Nanobody design review: a Rhodobacterales lipocalin-domain target

The target is a lipocalin/cytosolic fatty-acid binding domain-containing protein from Rhodobacterales.

Target sequence: MPAAIALVLAGCGGPGTEDGLRDPEGRISSQTNVTGARLDGNWHIRVGWPGTPNLSGTLRIAQAGNGLTLTGSAPEGTVQANLAPLGNGRFRASGSPAFGDSALWVLWMDADDRTAAIGTPDGRFGWIMDRTATGGADRITAATEIMEWMGYDLSRSKETSQ

Starting nanobody, numbered sequentially along the chain: EVQLVESGGGLVQPGGSLRLSCTASGMDTSNAAMGWYRQAPGNQRELAATILGDVLTKYADSVKGRFTISRDKNTVYLQMNSLKPEDTAVYYCHLEDYGGSIGIPEYWGQGTQVTVSS

In silico complex, binder last:
């Protein structure tokens, strides 16, 4: 095999699309009854998939007009994004390089608004967040199973030590 | 008070078809996975097929291409085509509730016998 083909594979953006966390043609659904009000407040990231913005374990979601703001801390500084509602537990991100213009879907939210599973149809990121930094093993397990149902590879996830 | 009521089992020749149904009552199923496990004599129960919501499906390798699961709200259907003697088992409707406040409760139907014999 010519070395040029190997160099193309090693340097091409094809593998550099850090293969998505799920097949974007695979089926995915969102929890349609999740409004911005249910998301309001502070959240601790409990499980993350690669490509998820490197937030320092917490983020804050706040209602702002018709949409939401998402604020978090990363090693490189504060992450802020606007989330425009698309309905059915779906939002469009803007105002942050960390999220670009990704669709953020609430894939599942625990009945008492304690745990949420977040993903995207194109598989750019995914995480599980909870109102608390520890505990709630049953709802973290439920969220994790939902992420797998939505096509996320559990072996690529990392639990966040608090 | 949660009930899973199954129907559609029976005796069929190899190559034949059967359609199972299961209706859940006594709960909101919008955030539930519903499906079928099967158990042949002397074996452990094993997954045959399950569906979360109405579009996200999982199948055992042994039934892929022959079984199709579908769902209309609180009723799940299993279309079983090209049946083989090794499909002979009691088929149990199964529900996992992701919509509750505590854990992931599981519920089971009474089972319906499927027998594939010449």
């Amino acid at each position: 095999m010519p070395a040029a083909i190997a160099l193309v594979l090693a340097g091409c953006g094809g593998p550099g699309t850090e293969d998505g966390l799920r097949d974007p043609e695979g089926r995915i659904s969102s929890q349609t009854n999740v409004t911005g009000a249910r998301l309001d407040g502070n959240w601790h990231i409990r499980v993350g998939w690669p490509g998820t913005p490197n937030l320092s374990g917490t983020l804050r979601i706040a209602q702002a007009g018709n949409g939401l703001t998402l604020t978090g801390s990363a090693p490189e500084g504060t992450v802020q994004a606007n989330l425009a509602p698309l309905g059915n537990g779906r939002f469009r991100a803007s105002g942050s390089p960390a999220f670009g213009d990704s669709a953020l879907w609430v894939l599942w939210m625990d009945a008492d608004d304690r745990t949420a599973a977040i993903g995207t149809p194109d598989g750019r990121f995914g995480w599980i967040m909870d109102r608390t930094a520890t505990g709630g093993a049953d709802r973290i397990t439920a969220a994790t199973e939902i992420m797998e149902w939505m096509g996320y590879d559990l072996s690529r996830s990392k639990e966040t030590s608090q | 008070e949660v009930q899973l009521v199954e129907s559609g089992g029976g005796l069929v020749q190899p190559g034949g078809s059967l359609r199972l149904s299961c209706t859940a009552s006594g709960m909101d199923t919008s955030n539930a996975a519903m499906g079928w496990y099967r158990q042949a004599p002397g074996n452990q129960r094993e997954l045959a097929a399950t569906i979360l919501g109405d579009v996200l499906t999982k199948y055992a390798d042994s039934v892929k291409g022959r079984f199709t699961i579908s769902r209309d709200k609180n009723t799940v259907y299993l279309q079983m085509n090209s049946l083989k003697p090794e499909d002979t088992a009691v088929y149990y409707c199964h529900l996992e509730d992701y919509g509750g406040s505590i854990g992931i409760p599981e519920y089971w139907g009474q089972g319906t016998q499927v027998t594939v014999s010449s």

Nothing here has been assayed; all structures and effects on binding are a model's predictions.

1. With T50Y/Y98M, computed binding goes down sharply from the starting design. The binder's T50, in CDR2, rests against target W149. Its Y98, in CDR3, lies along target helix residues A142, E145 and I146, hydrogen bonds to E145 and W149, and makes a backbone hydrogen bond with strand residue W108. The mutant cannot be placed reliably on the target; crowding at 50 and loss of the tyrosine at 98 are both plausible causes.

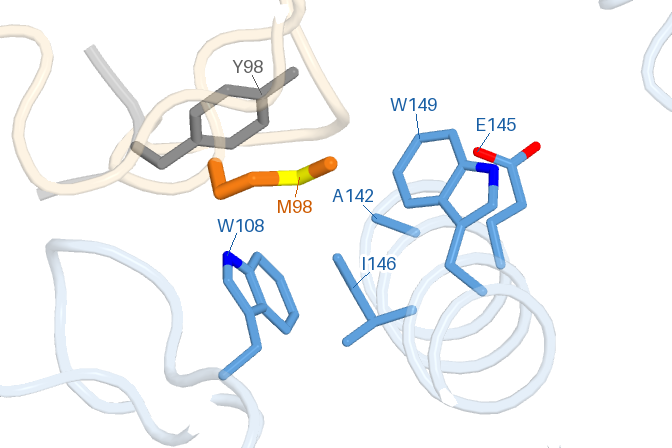
Y98M near target W108, A142, E145, I146 and W149, with the old side chain gray, the new one orange and target residues blue. The close-ups each come from a single predicted structure, whose polar contacts are dashed; the discussion ignores those that don't recur across predictions.

2. Y98H alone makes the modelled interaction much weaker and leaves no dependable binding geometry. Histidine keeps an aromatic ring but is shorter and more polar, so it probably cannot reproduce tyrosine's mix of nonpolar contact and hydrogen bonding along the target helix.

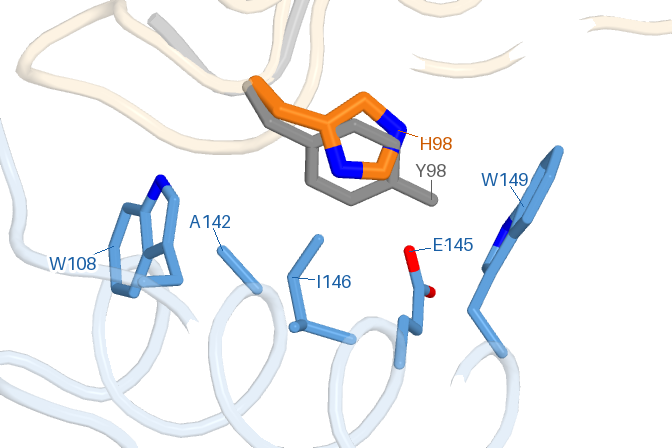
Y98H with target W108, A142, E145, I146 and W149.

3. Predicted affinity falls steeply for L52V/G103N. Beforehand, L52 in CDR2 touches target W149, and G103 in CDR3 makes a backbone hydrogen bond to target D138. Valine has less reach and asparagine restricts the loop more than glycine, but the mutant's placement is too uncertain to tell which matters.

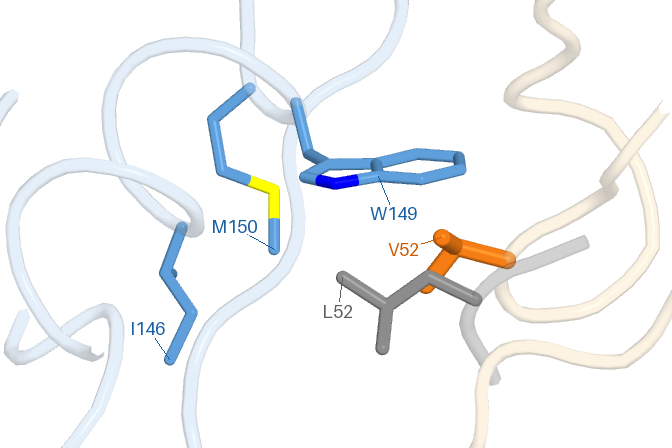
L52V beside target I146, W149 and M150.

4. L52R/Y98D sends computed binding far down, with no reliable complex. Both edits put a charge where the binder had covered largely nonpolar surface, and the aspartate would also sit near the target's acidic E145. Either could be responsible.

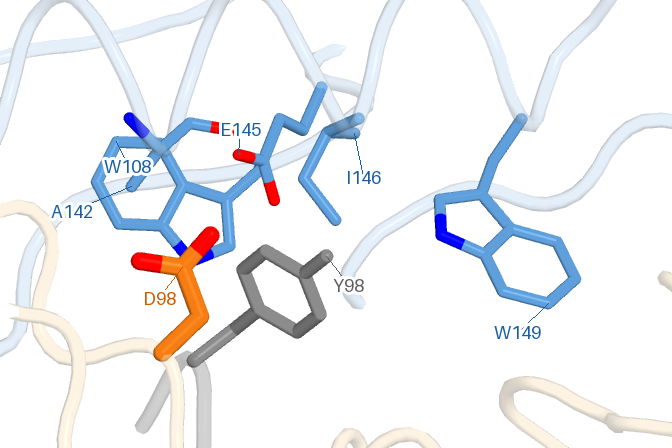
Y98D laid onto the earlier design's pose, with target W108, A142, E145, I146 and W149.

5. The modelled interaction gets weaker with T50S/I102L. Serine still meets target W149, though without threonine's methyl group, and CDR3 position 102 loses its faint contact with target D138. The hydrogen bond from binder Y98 to target W149 also disappears. The loss cannot be assigned to any one of these changes.

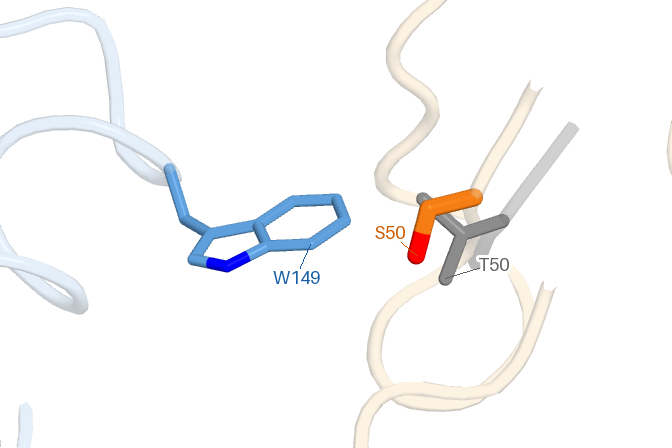
T50S next to target W149.

6. L56R, in CDR2, lowers predicted affinity. The leucine sits against target R27, W149 and M150. Arginine keeps those neighbours, adds target G26 and hydrogen bonds to the backbone of R27 and W149, while binder V55 settles against R27. However, it also brings a positive charge close to target R22, and that repulsion may outweigh the gains.

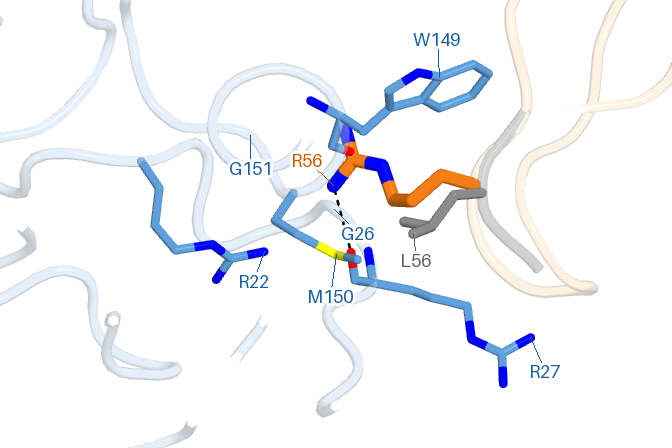
L56R with target R22, G26, R27, W149 and M150, the old binder laid onto the new pose.

7. For V55D/G99W, computed binding drops a long way. CDR2 position 55 keeps its backbone hydrogen bond to target R27, and CDR3 position 99 goes from grazing target A111 to leaning on target Q31. These contacts do not explain the drop, though replacing a flexible glycine next to binder Y98 might strain the loop.

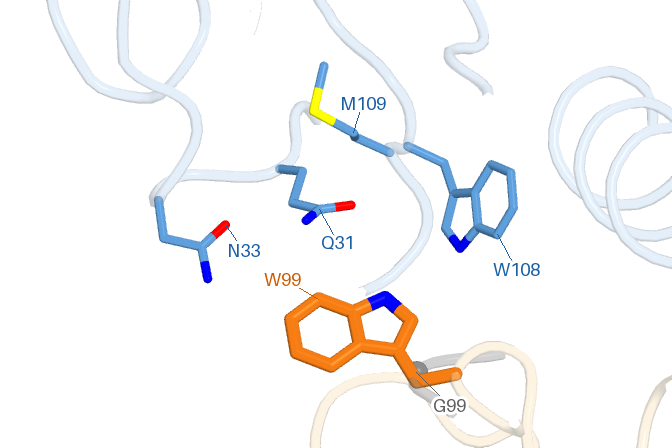
G99W among target Q31, N33, W108 and M109.

8. V55Y raises predicted affinity, and this mutant replaces the starting sequence as the best design so far. The backbone hydrogen bond to target R27 is unchanged, and no new contact accounts for the gain. Binder Y98 loses its hydrogen bond to target W149, which suggests that this bond is dispensable.

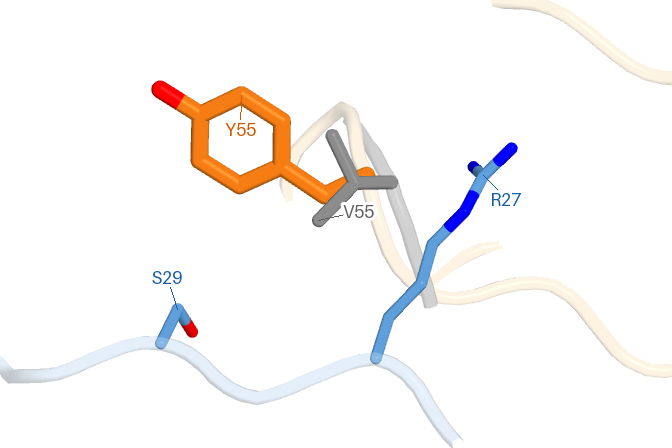
V55Y beside target R27 and S29.

9. Adding A33Y/Y98F makes the modelled interaction far weaker, and no trustworthy pose emerges. A33, in CDR1, only brushes target W149, but a tyrosine may not fit there. Phenylalanine keeps the ring at 98 and removes the hydroxyl that bonds to target E145. Because the edits come together, the hydroxyl's own worth stays unsettled.

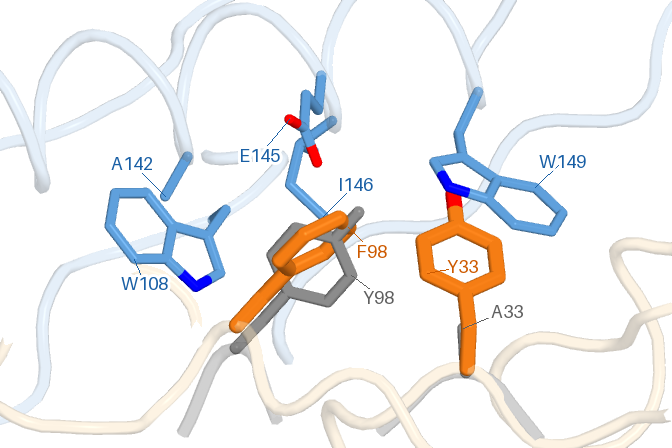
A33Y/Y98F laid onto the earlier design's pose, with target W108, A142, E145, I146 and W149.

10. With E96K/I104Y, both in CDR3, computed binding goes up. Binder E96 had faced the like charge of target E145, and lysine forms a salt bridge there instead. At 104, isoleucine had touched target T141 and A142, whereas tyrosine spreads across W108, D138, R139 and A142. Binder G100 also gains a backbone-to-backbone hydrogen bond with target A111, and binder S101 closes against target D112. Charge pairing and broader coverage may both contribute, and both edits are carried forward.

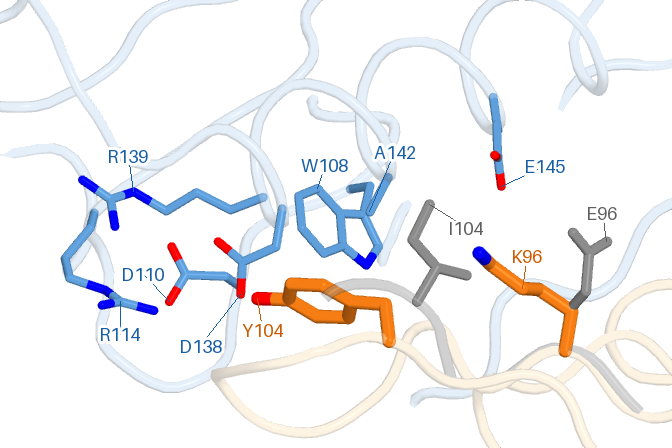
E96K/I104Y with target W108, D138, R139, A142 and E145, the old binder laid onto the new pose.

11. Y104L brings predicted affinity down from the best design so far. Leucine still reaches target W108 and R139 but no longer D138 or A142, and the new contacts of binder G100 and S101 go too. The broad tyrosine ring seems both to fill this site and to support the neighbouring loop.

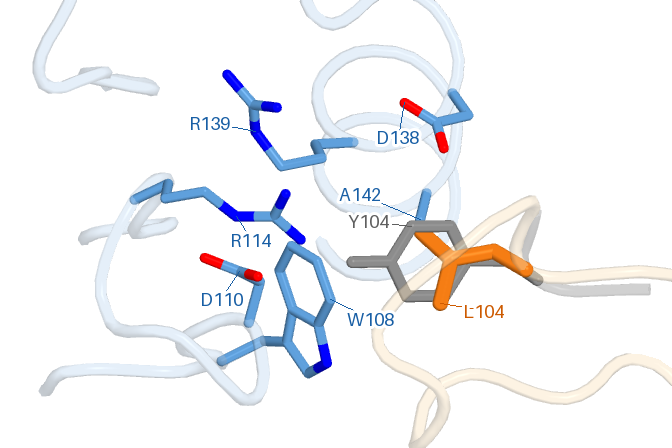
Y104L among target W108, D110, R114, D138, R139 and A142.

12. Y104D weakens the modelled interaction greatly. Aspartate finds no lasting contact, the binder shifts, and its G100 and S101 lose contacts with target A111, D112 and R114. A short acid probably suits neither the ring of target W108 nor the charge of nearby D138.

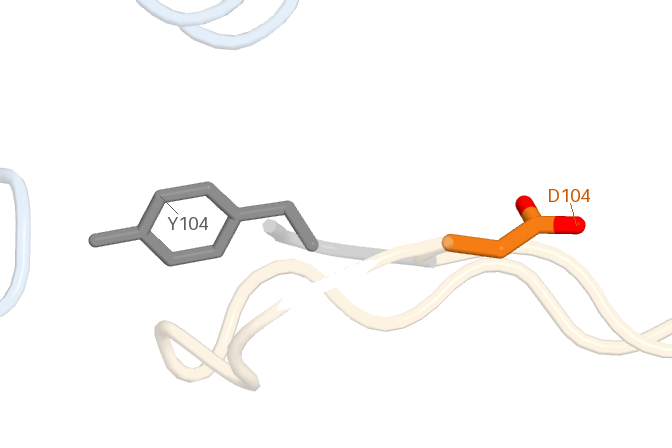
Y104D, the old binder laid onto the new pose, with no target residue close enough to draw.

13. Computed binding holds about level with L56F, so leucine stays. Phenylalanine retains target R27, W149 and M150 and extends to I28 and S29. The site appears to accept a larger nonpolar side chain without rewarding the extra contact.

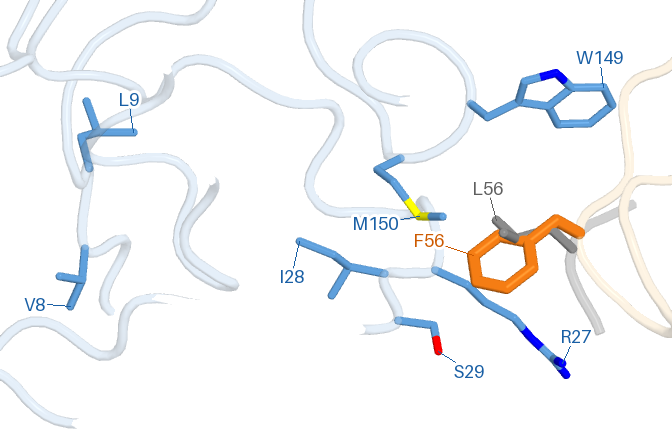
L56F with target R27, I28, S29, W149 and M150.

14. N31L/G100V makes the modelled interaction stronger, and both edits join the best design so far. In CDR1, N31 had no consistent partner, while leucine lies against target Q31. Valine at 100 preserves the backbone bond with target A111 and may stiffen CDR3. The gain could come from either edit or both.

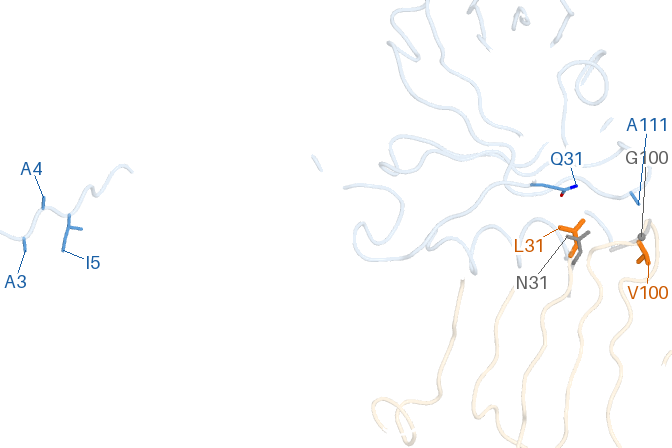
N31L/G100V with target A3, A4, I5, Q31 and A111.

15. Predicted affinity falls with L56Q/G103E. Glutamine hydrogen bonds to the backbone of target R27 and keeps W149 and M150, but gives up leucine's contact with I28; binder L52 gains target I146. Glutamate at 103 retains the backbone bond to target D138 while placing another acid near it. Added polarity at 56 or repulsion at 103 could explain the decline.

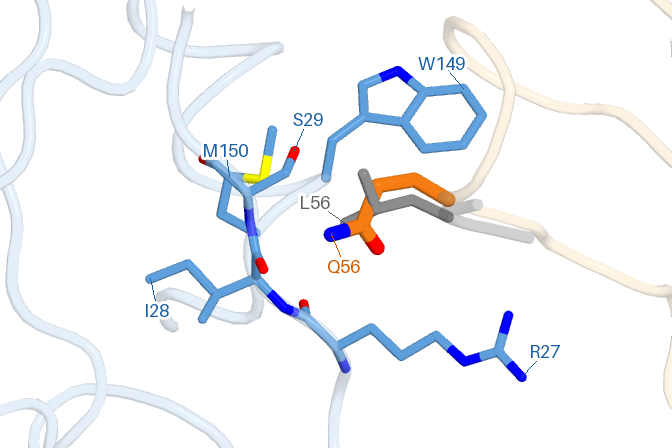
L56Q near target R27, I28, S29, W149 and M150.

16. T50W/S101Y takes computed binding down heavily. Tryptophan still meets target W149, though its bulk may be hard to accommodate. Tyrosine at 101 stays against target A111 and D112 but lacks serine's hydrogen bond to D112. Binder V100 loses its backbone bond with A111, and a new hydrogen bond from binder Y104 to target D110 evidently does not compensate.

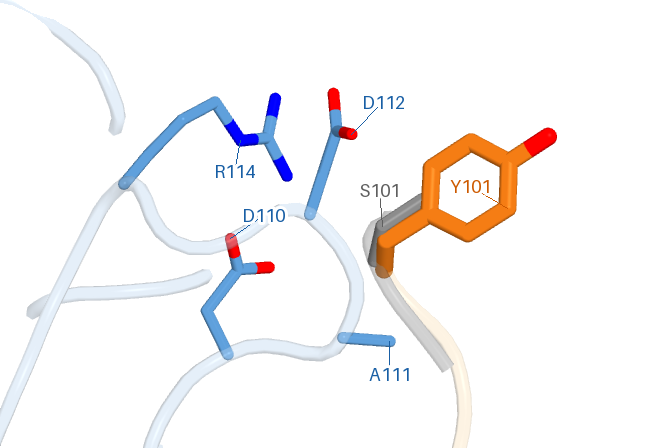
S101Y beside target D110, A111, D112 and R114.

17. Y55L leaves predicted affinity essentially unchanged, and tyrosine is kept. In the best design so far, Y55 both rests on target R27 and makes a backbone hydrogen bond to it, whereas leucine only skims it. Those contacts therefore seem to count for little, and an aromatic ring is apparently not required.

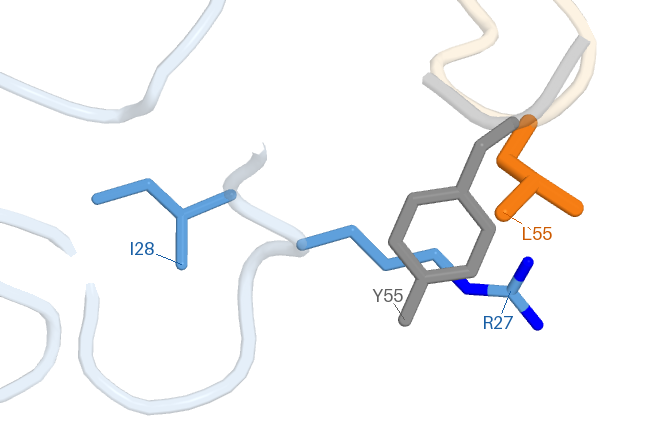
Y55L next to target R27 and I28.

18. With I51P/L56V, the modelled interaction gets much weaker. Valine hardly reaches target W149 and M150 and loses R27 and I28. Proline gives up I51's marginal contact with target W149 and may distort the start of CDR2. The binder shifts: its Y98 now lies against W149, but T50 leaves that residue, and V100 and S101 lose contacts with target A111 and D112. Either edit could drive the shift.

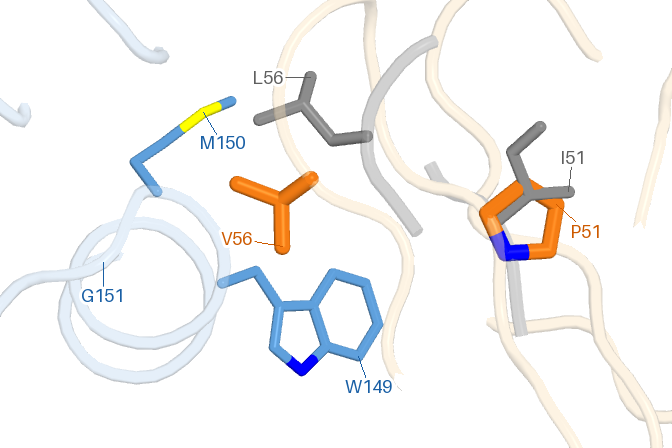
I51P/L56V with target W149, M150 and G151, the old binder laid onto the new pose.

The best design overall is mutant 14, which carries N31L/V55Y/E96K/G100V/I104Y. Its computed binding is far above that of the starting design, and its interface is predicted with confidence.

Final sequence: EVQLVESGGGLVQPGGSLRLSCTASGMDTSLAAMGWYRQAPGNQRELAATILGDYLTKYADSVKGRFTISRDKNTVYLQMNSLKPEDTAVYYCHLKDYGVSIGYPEYWGQGTQVTVSS

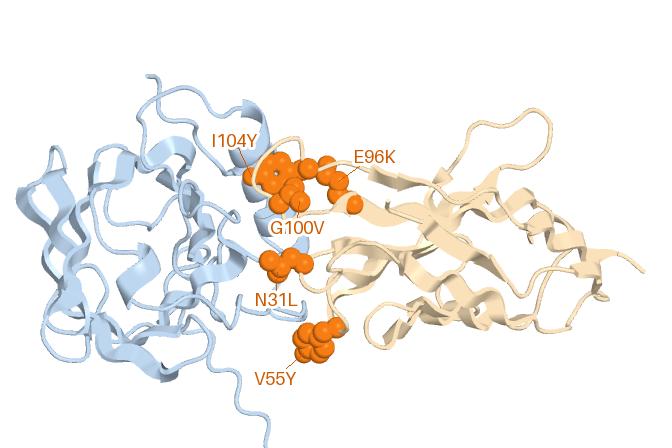
The whole final complex, with the target pale blue, the binder pale orange and side chains that differ from the start as orange spheres.

The predictions favor a binder that surrounds target W149 and lays CDR3 across the helix from D138 to I146 and the adjacent W108. Binder A33, T50, L52, L56 and K58 gather around W149. Position 56 does best with a sizeable nonpolar side chain, leucine or phenylalanine, and position 55 accepts tyrosine or leucine. In CDR3, tyrosine is favored at both 98 and 104, each supported by edits tested alone. Lysine at 96 opposite target E145, leucine at 31 and valine at 100 are also favored, though only as members of paired edits. Binder S101 and G103 are worth keeping for their hydrogen bonds to target D112, R114 and D138.

The predictions argue against histidine at 98, leucine or especially aspartate at 104, and arginine at 56 near target R22. With less certainty, because the edits came in pairs, they also disfavor the other replacements tried for Y98, large aromatics at 33, 50, 99 and 101, proline at 51, valine or glutamine at 56, and changes to L52 or G103. Extra contacts alone do not reliably raise predicted affinity; the charge and size of each side chain need to suit its site.